# Shaping a Minibinder for a DUF892 Family Protein

Our starting design is a helical minibinder of 64 residues with no reliably predicted way of sitting on its target, a DUF892 family protein from Lewinellaceae.

The target: MANDQLTYLIQESLASMKAGGEIAKKATAEINNAASNQKLKSALEAGNKTAEQWRKRVDEALKESGGSSEPGNRIIEALYDVSTDVVKKYTDDYSRDLAIIETGQLALHYWIAAFGTMDAYAKRAGLTQTSKNMETCRKEAEQADKQHTDIALEIIESQN

The starting design: SSEAAYNEVFELAGQAIRSKDKAEIRSLLDQIKQVAADNADILDALEKRRIQNLIDYLEERLAQ

Backbone model:
């Protein structure tokens, strides 16, 4: 009973994360090309490769848990609607790059929370491969988040 | 593939968004429209919507 409920919650969460990954793939292709700072562009390109691995690990987790696809993710959709609005709102490179970083870090914190929750819950549900993979994804998202902050500070300092 | 076409559109879009030269923006917008038209049969509904929103934005910017 409790393991069935936990497993069902894990399956639904992973399905939402899969849908979110597909939304993010399209949105990040759009956002990355609006970035101007070269370190930011390089970090976003590296992030695309890392996100490819995240989508694969979410697919593997859905397979291990017995879950299926989910048609949407309202949280990620809203975060990336904001990101495209950022591109349209700021016409100068400085503000646009900082706004891209800000929305990127909001999205990364969704992933940090989602991966961390799946790691913890999957461990208790006996989904060993999912727990290991979600821990790896969480650490990668945390490192990307720290890198975003470092790049933002460099951009701010170079302006001054 | 639809991914390749979508990515090509948004590579051109990045150049157009960063540009301050209306002639350059117009040229890039024309290229964006051509890529979208050439690939209309393989682009999915979400891709088409995001591309159309981009086109609308660049046209509004050129009109200003």

Every structure and outcome here is computed, and none has been measured. Each design is built from the running best and compared with it. Residues belong to the binder unless identified as the target's.

## 1. E11K/R18K

How would you tag E11K/R18K: better, worse or tie? Better, by prediction, and it becomes the running best. The binder now settles into a defined position. On helix 1, Lys18 hydrogen-bonds to the backbone of target Asn33 and Ala35 and rests against target Ala34, despite the like charge of target Lys41 nearby. Lys11 only grazes target Asn33, but we cannot credit either mutation alone.

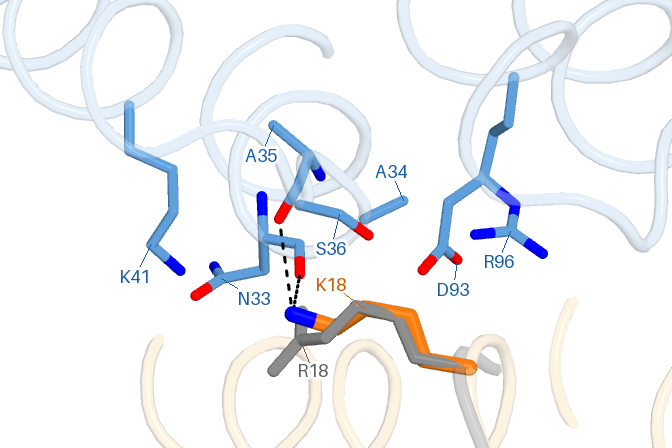
R18K near target Asn33, Ala35 and Lys41, with the old side chain gray, the new one orange and target residues blue. The close-ups each come from a single predicted structure, whose polar contacts are dashed; a bond that most other predictions lack is treated as absent in the text.

## 2. R49A

Does R49A cost us any binding? Yes, predicted binding falls. Arg49, on helix 3, forms a salt bridge with target Asp81 that alanine cannot make, which probably explains the loss. Several other contacts with target Lys26 and Ala27 disappear too, so arginine stays.

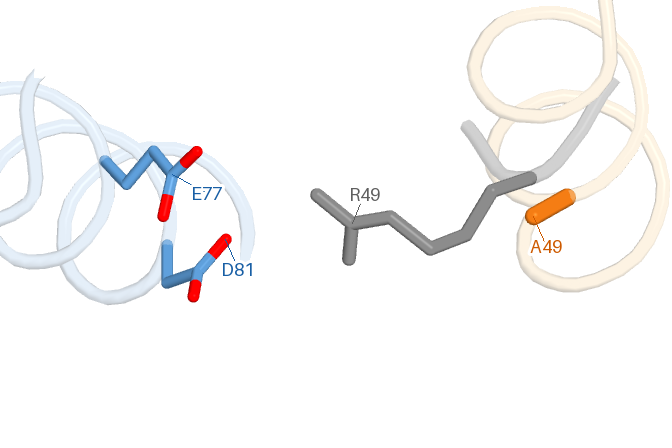
R49A beside target Glu77 and Asp81.

## 3. R49K

Does R49K retain less affinity than the running best? No, it is predicted to retain about the same. Lysine keeps the bridge to target Asp81 and also reaches target Glu77, suggesting that either positive side chain suits this acidic patch. The running best is unchanged.

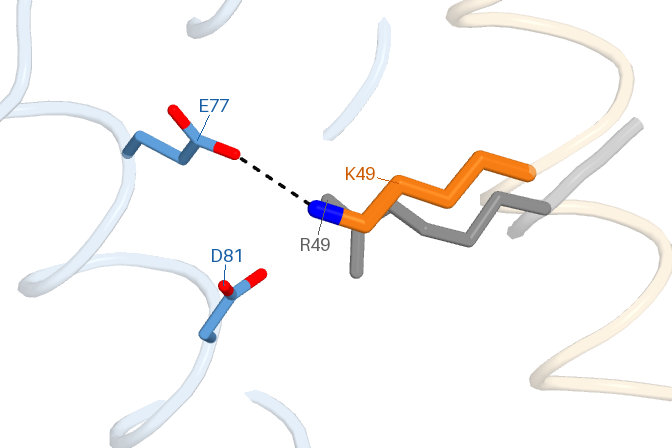
R49K beside target Glu77 and Asp81.

## 4. Y57S

Before Y57S goes on an order sheet, does it hurt binding? No, it is modelled as essentially neutral, and we leave it aside. Tyr57, on helix 3, lies against target Lys88 and hydrogen-bonds to its backbone. Serine keeps only the packing, so the ring and its bond appear dispensable.

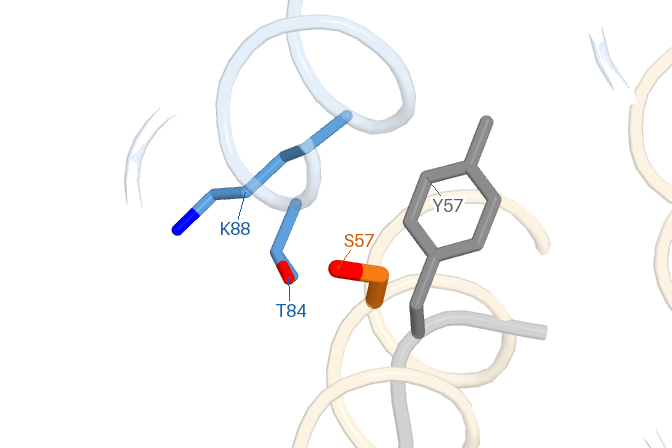
Y57S near target Thr84 and Lys88.

## 5. G14S/K18T

Can you tell me whether binding gets worse or better with G14S/K18T? Far worse, the prediction says, and neither mutation is kept. In the running best, Gly14 on helix 1 skims target Asn33 and Ala34, while Lys18 bonds to the backbone there. The new design has no dependable placement, so contacts cannot tell us which change is responsible.

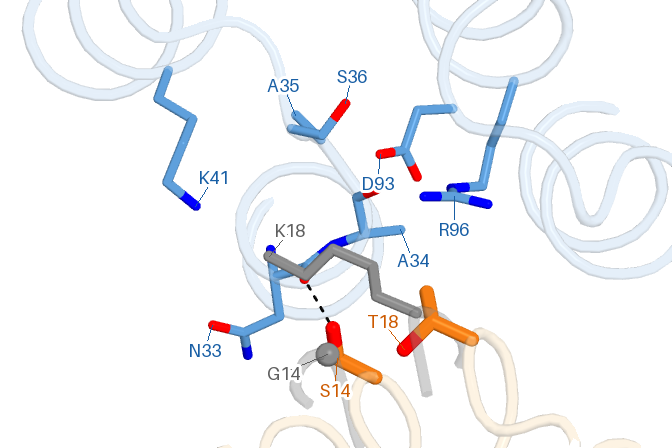
G14S/K18T near target Asn33, Ala34 and Ala35.

## 6. G14R/I17K

Better, worse or tie for G14R/I17K? Much worse in the calculation, with no settled position, so we drop it. Ile17, on helix 1, had nestled against target Ala34 and Arg96. Lysine might repel that arginine, or a long side chain replacing Gly14 might crowd the interface.

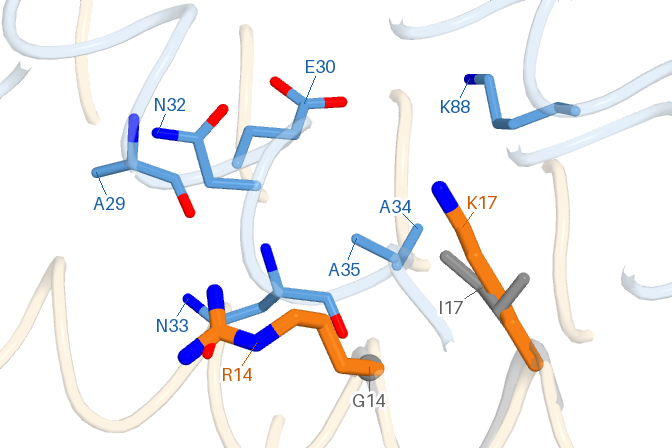
G14R/I17K overlaid on the earlier pose, near target Asn33, Ala34 and Lys88.

## 7. N53K

Does N53K cost us anything? No, predicted binding holds about level. Asn53, on helix 3, hardly reaches target Lys88, whereas lysine forms a salt bridge with target Asp85. The running best stays: exposed charge pairs often gain little, because water already accommodates both partners.

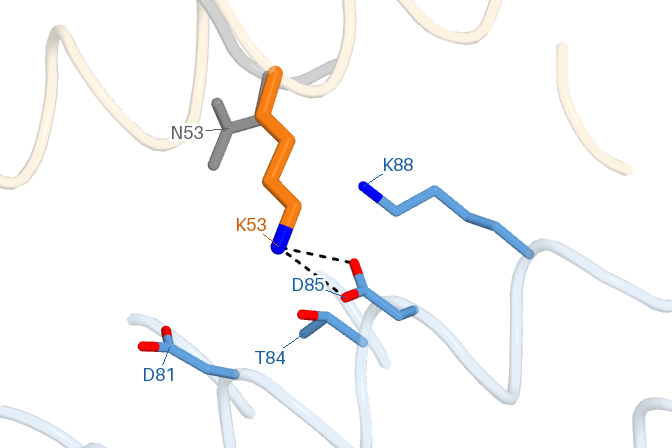
N53K near target Asp85 and Lys88.

## 8. Y6Q/F10H/K18E

Does Y6Q/F10H/K18E retain less affinity than the running best? Yes, far less is predicted, and we discard it. On helix 1, Tyr6 had gripped target Lys26 and Phe10 had leaned on target Glu30, but now no clear arrangement emerges. More polar replacements could weaken that packing, and Glu18 cannot donate lysine's hydrogen bonds. We cannot separate these effects.

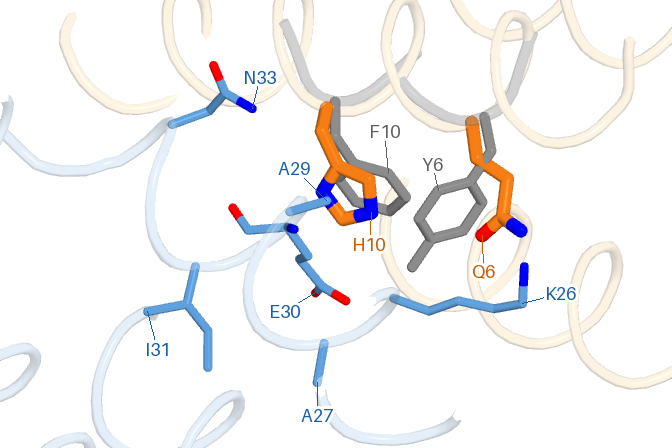
Y6Q/F10H overlaid on the earlier pose, near target Lys26 and Glu30.

## 9. R49Y/R50F

Before we order R49Y/R50F, does it hurt binding? Yes, predicted binding suffers badly, and the pair is rejected. Both helix 3 arginines had bridged to target Asp81, with Arg50 also reaching target Glu30. Aromatic rings supply neither charge, and the binder's placement becomes uncertain.

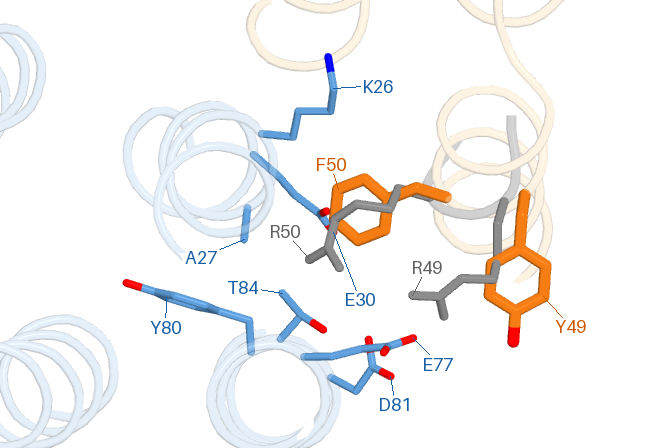
R49Y/R50F overlaid on the earlier pose, near target Glu30, Glu77 and Asp81.

## 10. R50F

Does binding get worse or better with R50F alone? Far better, by prediction, giving a new running best. Phenylalanine gives up arginine's salt bridges, keeps contact with target Ala27 and adds target Lys26 and Thr84. Tyr6 and Phe10 also gain packing against target Ala29.

This site seems to prefer a nonpolar side chain, and even a lysine offers a hydrocarbon stem to lean on. Since design 9 differs only by R49Y, that mutation accounts for its collapse in this setting.

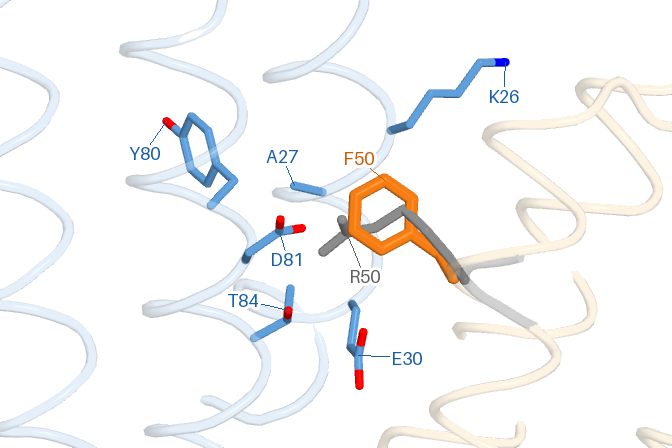
R50F near target Lys26, Ala27 and Thr84.

## 11. K18L/R49Y

Which tag fits K18L/R49Y: better, worse or tie? Worse by a wide predicted margin, so neither mutation stays. No convincing complex forms. Leucine cannot reproduce Lys18's hydrogen bonds to the target backbone, and tyrosine cannot replace Arg49's current bridges to target Glu77 and Asp81. Either loss could matter.

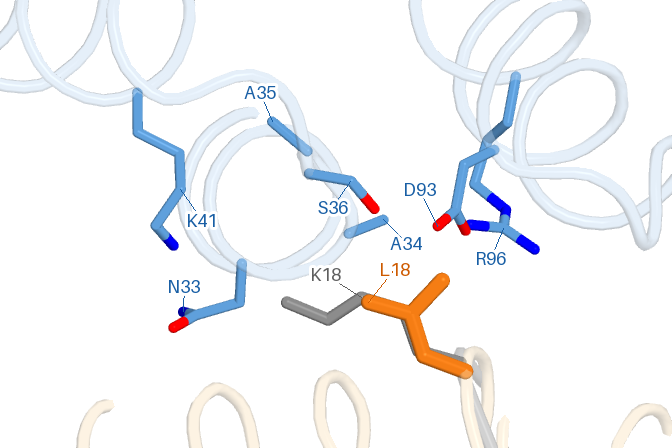
K18L overlaid on the earlier pose, near target Asn33, Ala34 and Ala35.

## 12. F10M/R49K

Does F10M/R49K cost us binding? No, it gains predicted binding and becomes the running best. Met10 covers target Ala29 and Glu30 as phenylalanine did, though a backbone hydrogen bond to target Asn33 goes. Lys49 preserves both salt bridges. Flexible methionine may fit more comfortably, but the contacts do not explain the gain.

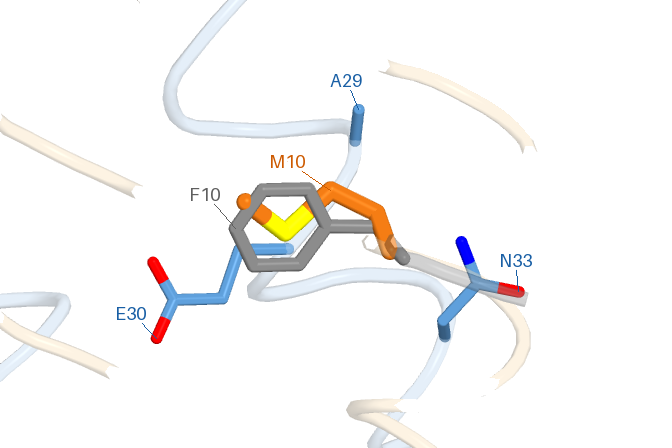
F10M near target Ala29, Glu30 and Asn33.

## 13. Y6Q/K11V/L46F

Does Y6Q/K11V/L46F hold less affinity than the running best? Yes, much less by calculation, and we set it aside. Tyr6 had bonded to the backbone of target Lys26, Lys11 had brushed target Asn33, and Leu46 on helix 3 had met target Ile23 and Lys26. With three changes and no trustworthy pose, the cause remains open.

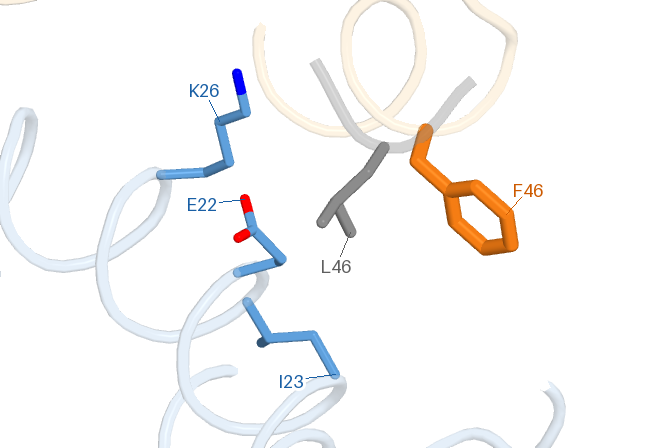
L46F overlaid on the earlier pose, near target Glu22, Ile23 and Lys26.

## 14. F50R/N53K

If we ordered F50R/N53K, should we expect it to hurt? Yes, modelled binding suffers, and the running best stands. Arg50 loses phenylalanine's contact with target Thr84 and bridges to target Asp81. Lys53 pairs with target Asp81 and Asp85, while Lys49 loses its bridge to the former. The positive charges may be competing for one partner.

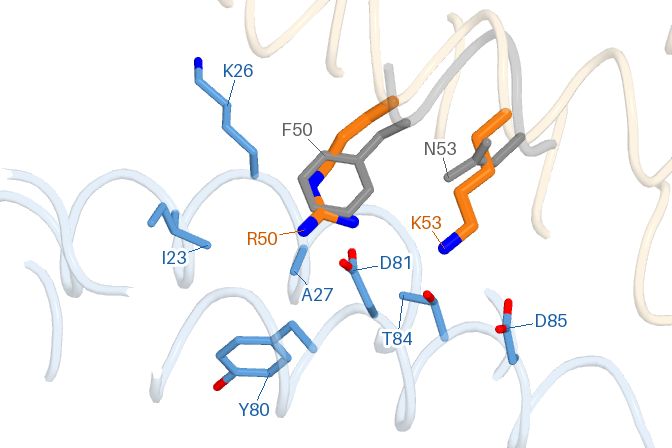
F50R/N53K near target Asp81, Thr84 and Asp85.

## 15. G14H/I17L

Can you say whether G14H/I17L makes binding worse or better? Far worse is the prediction, so it goes no further. Ile17 had fitted against target Ala34, Lys88 and Arg96, and now the binder finds no definite seat. Histidine may be too bulky for Gly14's place, or leucine's different branching may spoil the fit.

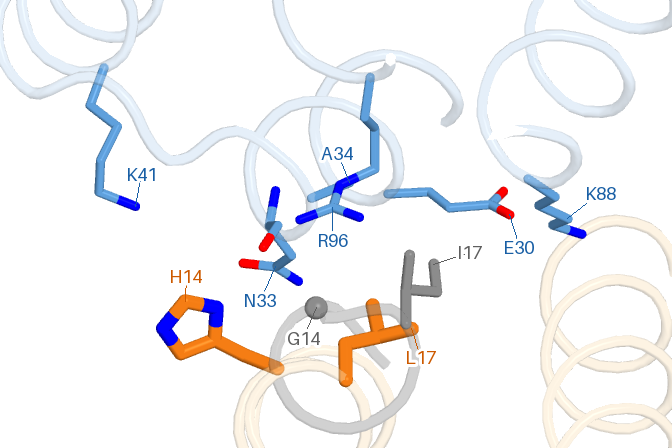
G14H/I17L near target Ala34, Lys88 and Arg96.

## 16. L46Y/F50L/Y57S

Is L46Y/F50L/Y57S better, worse or a tie? Better, as computed, and all three mutations enter the running best. Tyr46 keeps leucine's contacts with target Ile23 and Lys26. Leu50 stays against target Lys26 and Ala27 but leaves target Thr84. Ser57 loses the hydrogen bond to the backbone of target Lys88, while Arg61 gains one.

Elsewhere, Asp44 gains a salt bridge to target Lys26, and Lys18 meets target Arg96. The benefit may come from this wider adjustment, with no single mutation isolated.

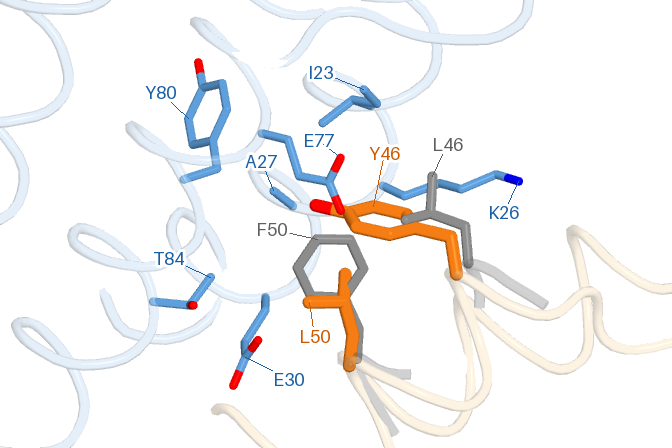
L46Y/F50L near target Ile23, Lys26 and Ala27.

## 17. L54S

Is there a binding cost to L54S? Yes, a large predicted one, so leucine stays. Leu54, on helix 3, makes only glancing contact with target Glu30 and Lys88. Serine adds a hydrogen bond to that glutamate, yet Leu50 loses target Ala27 and Ser57 loses target Lys88. Leucine may support the helix and position its neighbors.

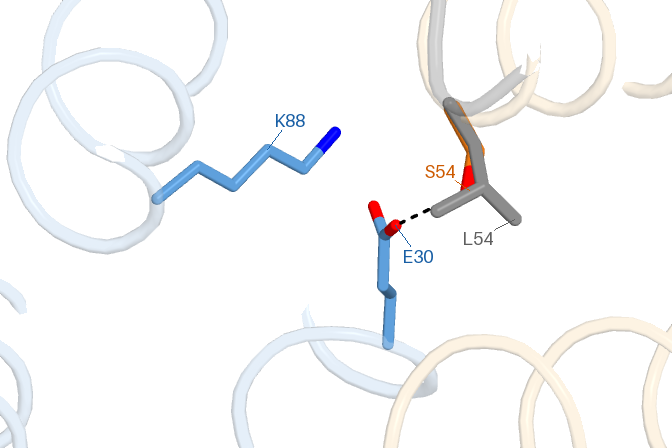
L54S near target Glu30 and Lys88.

## 18. Y6M

Does Y6M retain less affinity than the running best? Yes, far less is expected, and we keep tyrosine. Tyr6 both presses against target Lys26 and hydrogen-bonds to its backbone. With methionine the binder has no reliable position, suggesting that the ring, its hydroxyl or both anchor helix 1.

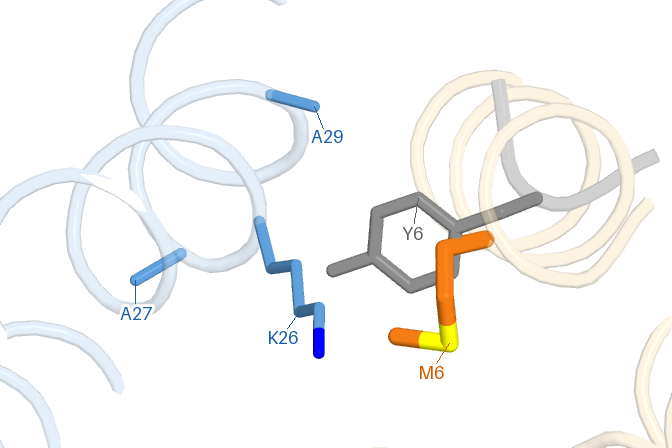
Y6M near target Lys26, Ala27 and Ala29.

## 19. M10L/K11T/D44F

Before M10L/K11T/D44F goes on order, does it hurt binding? Yes, predicted binding suffers severely, and it is not adopted. Phenylalanine cannot make the bridge from Asp44, in a loop, to target Lys26. The other mutations may disturb Met10's packing or Lys11's light contact. Without a credible pose, we cannot divide the blame.

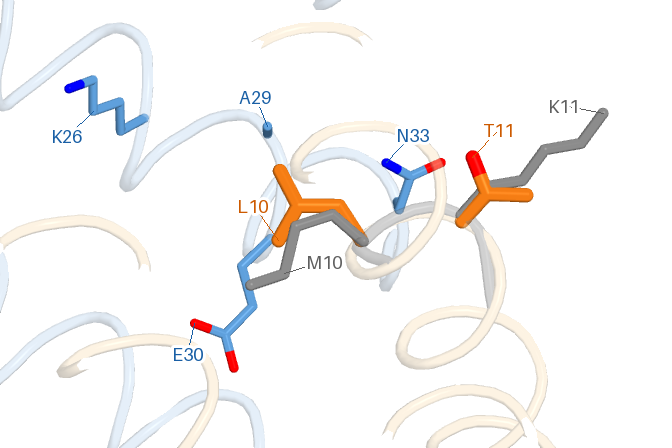
M10L/K11T overlaid on the earlier pose, near target Ala29, Glu30 and Asn33.

## What this target wants

The overall best is design 16, carrying F10M/E11K/R18K/L46Y/R49K/F50L/Y57S. It is predicted to bind far better than the start, with a confidently modelled interface.

Its sequence: SSEAAYNEVMKLAGQAIKSKDKAEIRSLLDQIKQVAADNADILDAYEKKLIQNLIDSLEERLAQ

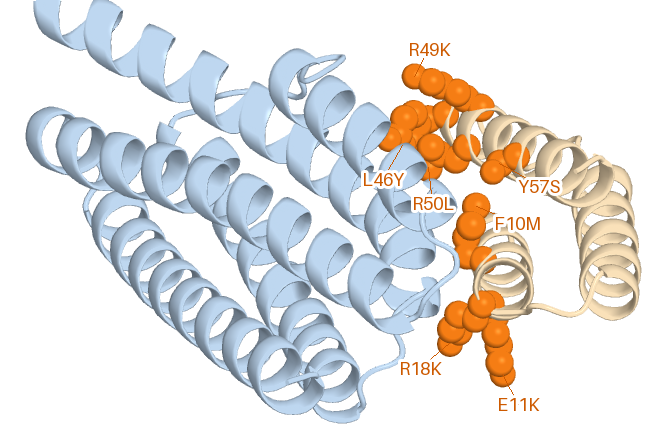
The whole final complex, with the target pale blue, the binder pale orange and side chains that differ from the start as orange spheres.

On helix 1, the predictions favor Tyr6 against target Lys26, a nonpolar Met10 over target Ala29 and Glu30, and Lys18 donating hydrogen bonds to the backbone of target Asn33 and Ala35. They also favor keeping tiny Gly14 and branched Ile17. Of these positions, only 6 is tested alone.

On helix 3, they favor lysine or arginine at 49 for target Glu77 and Asp81, phenylalanine or leucine at 50 for target Lys26 and Ala27, and tyrosine or leucine at 46 against target Ile23. The best design also pairs Glu3 with target Lys25, and Asp44 and Glu47 with target Lys26, while Arg61 bonds to the backbone of target Lys88.

The predictions argue against removing the charge at 49, restoring arginine at 50, replacing Tyr6 or shrinking Leu54 to serine. They favor preserving this packing and charge pattern over simply adding salt bridges or hydrogen bonds.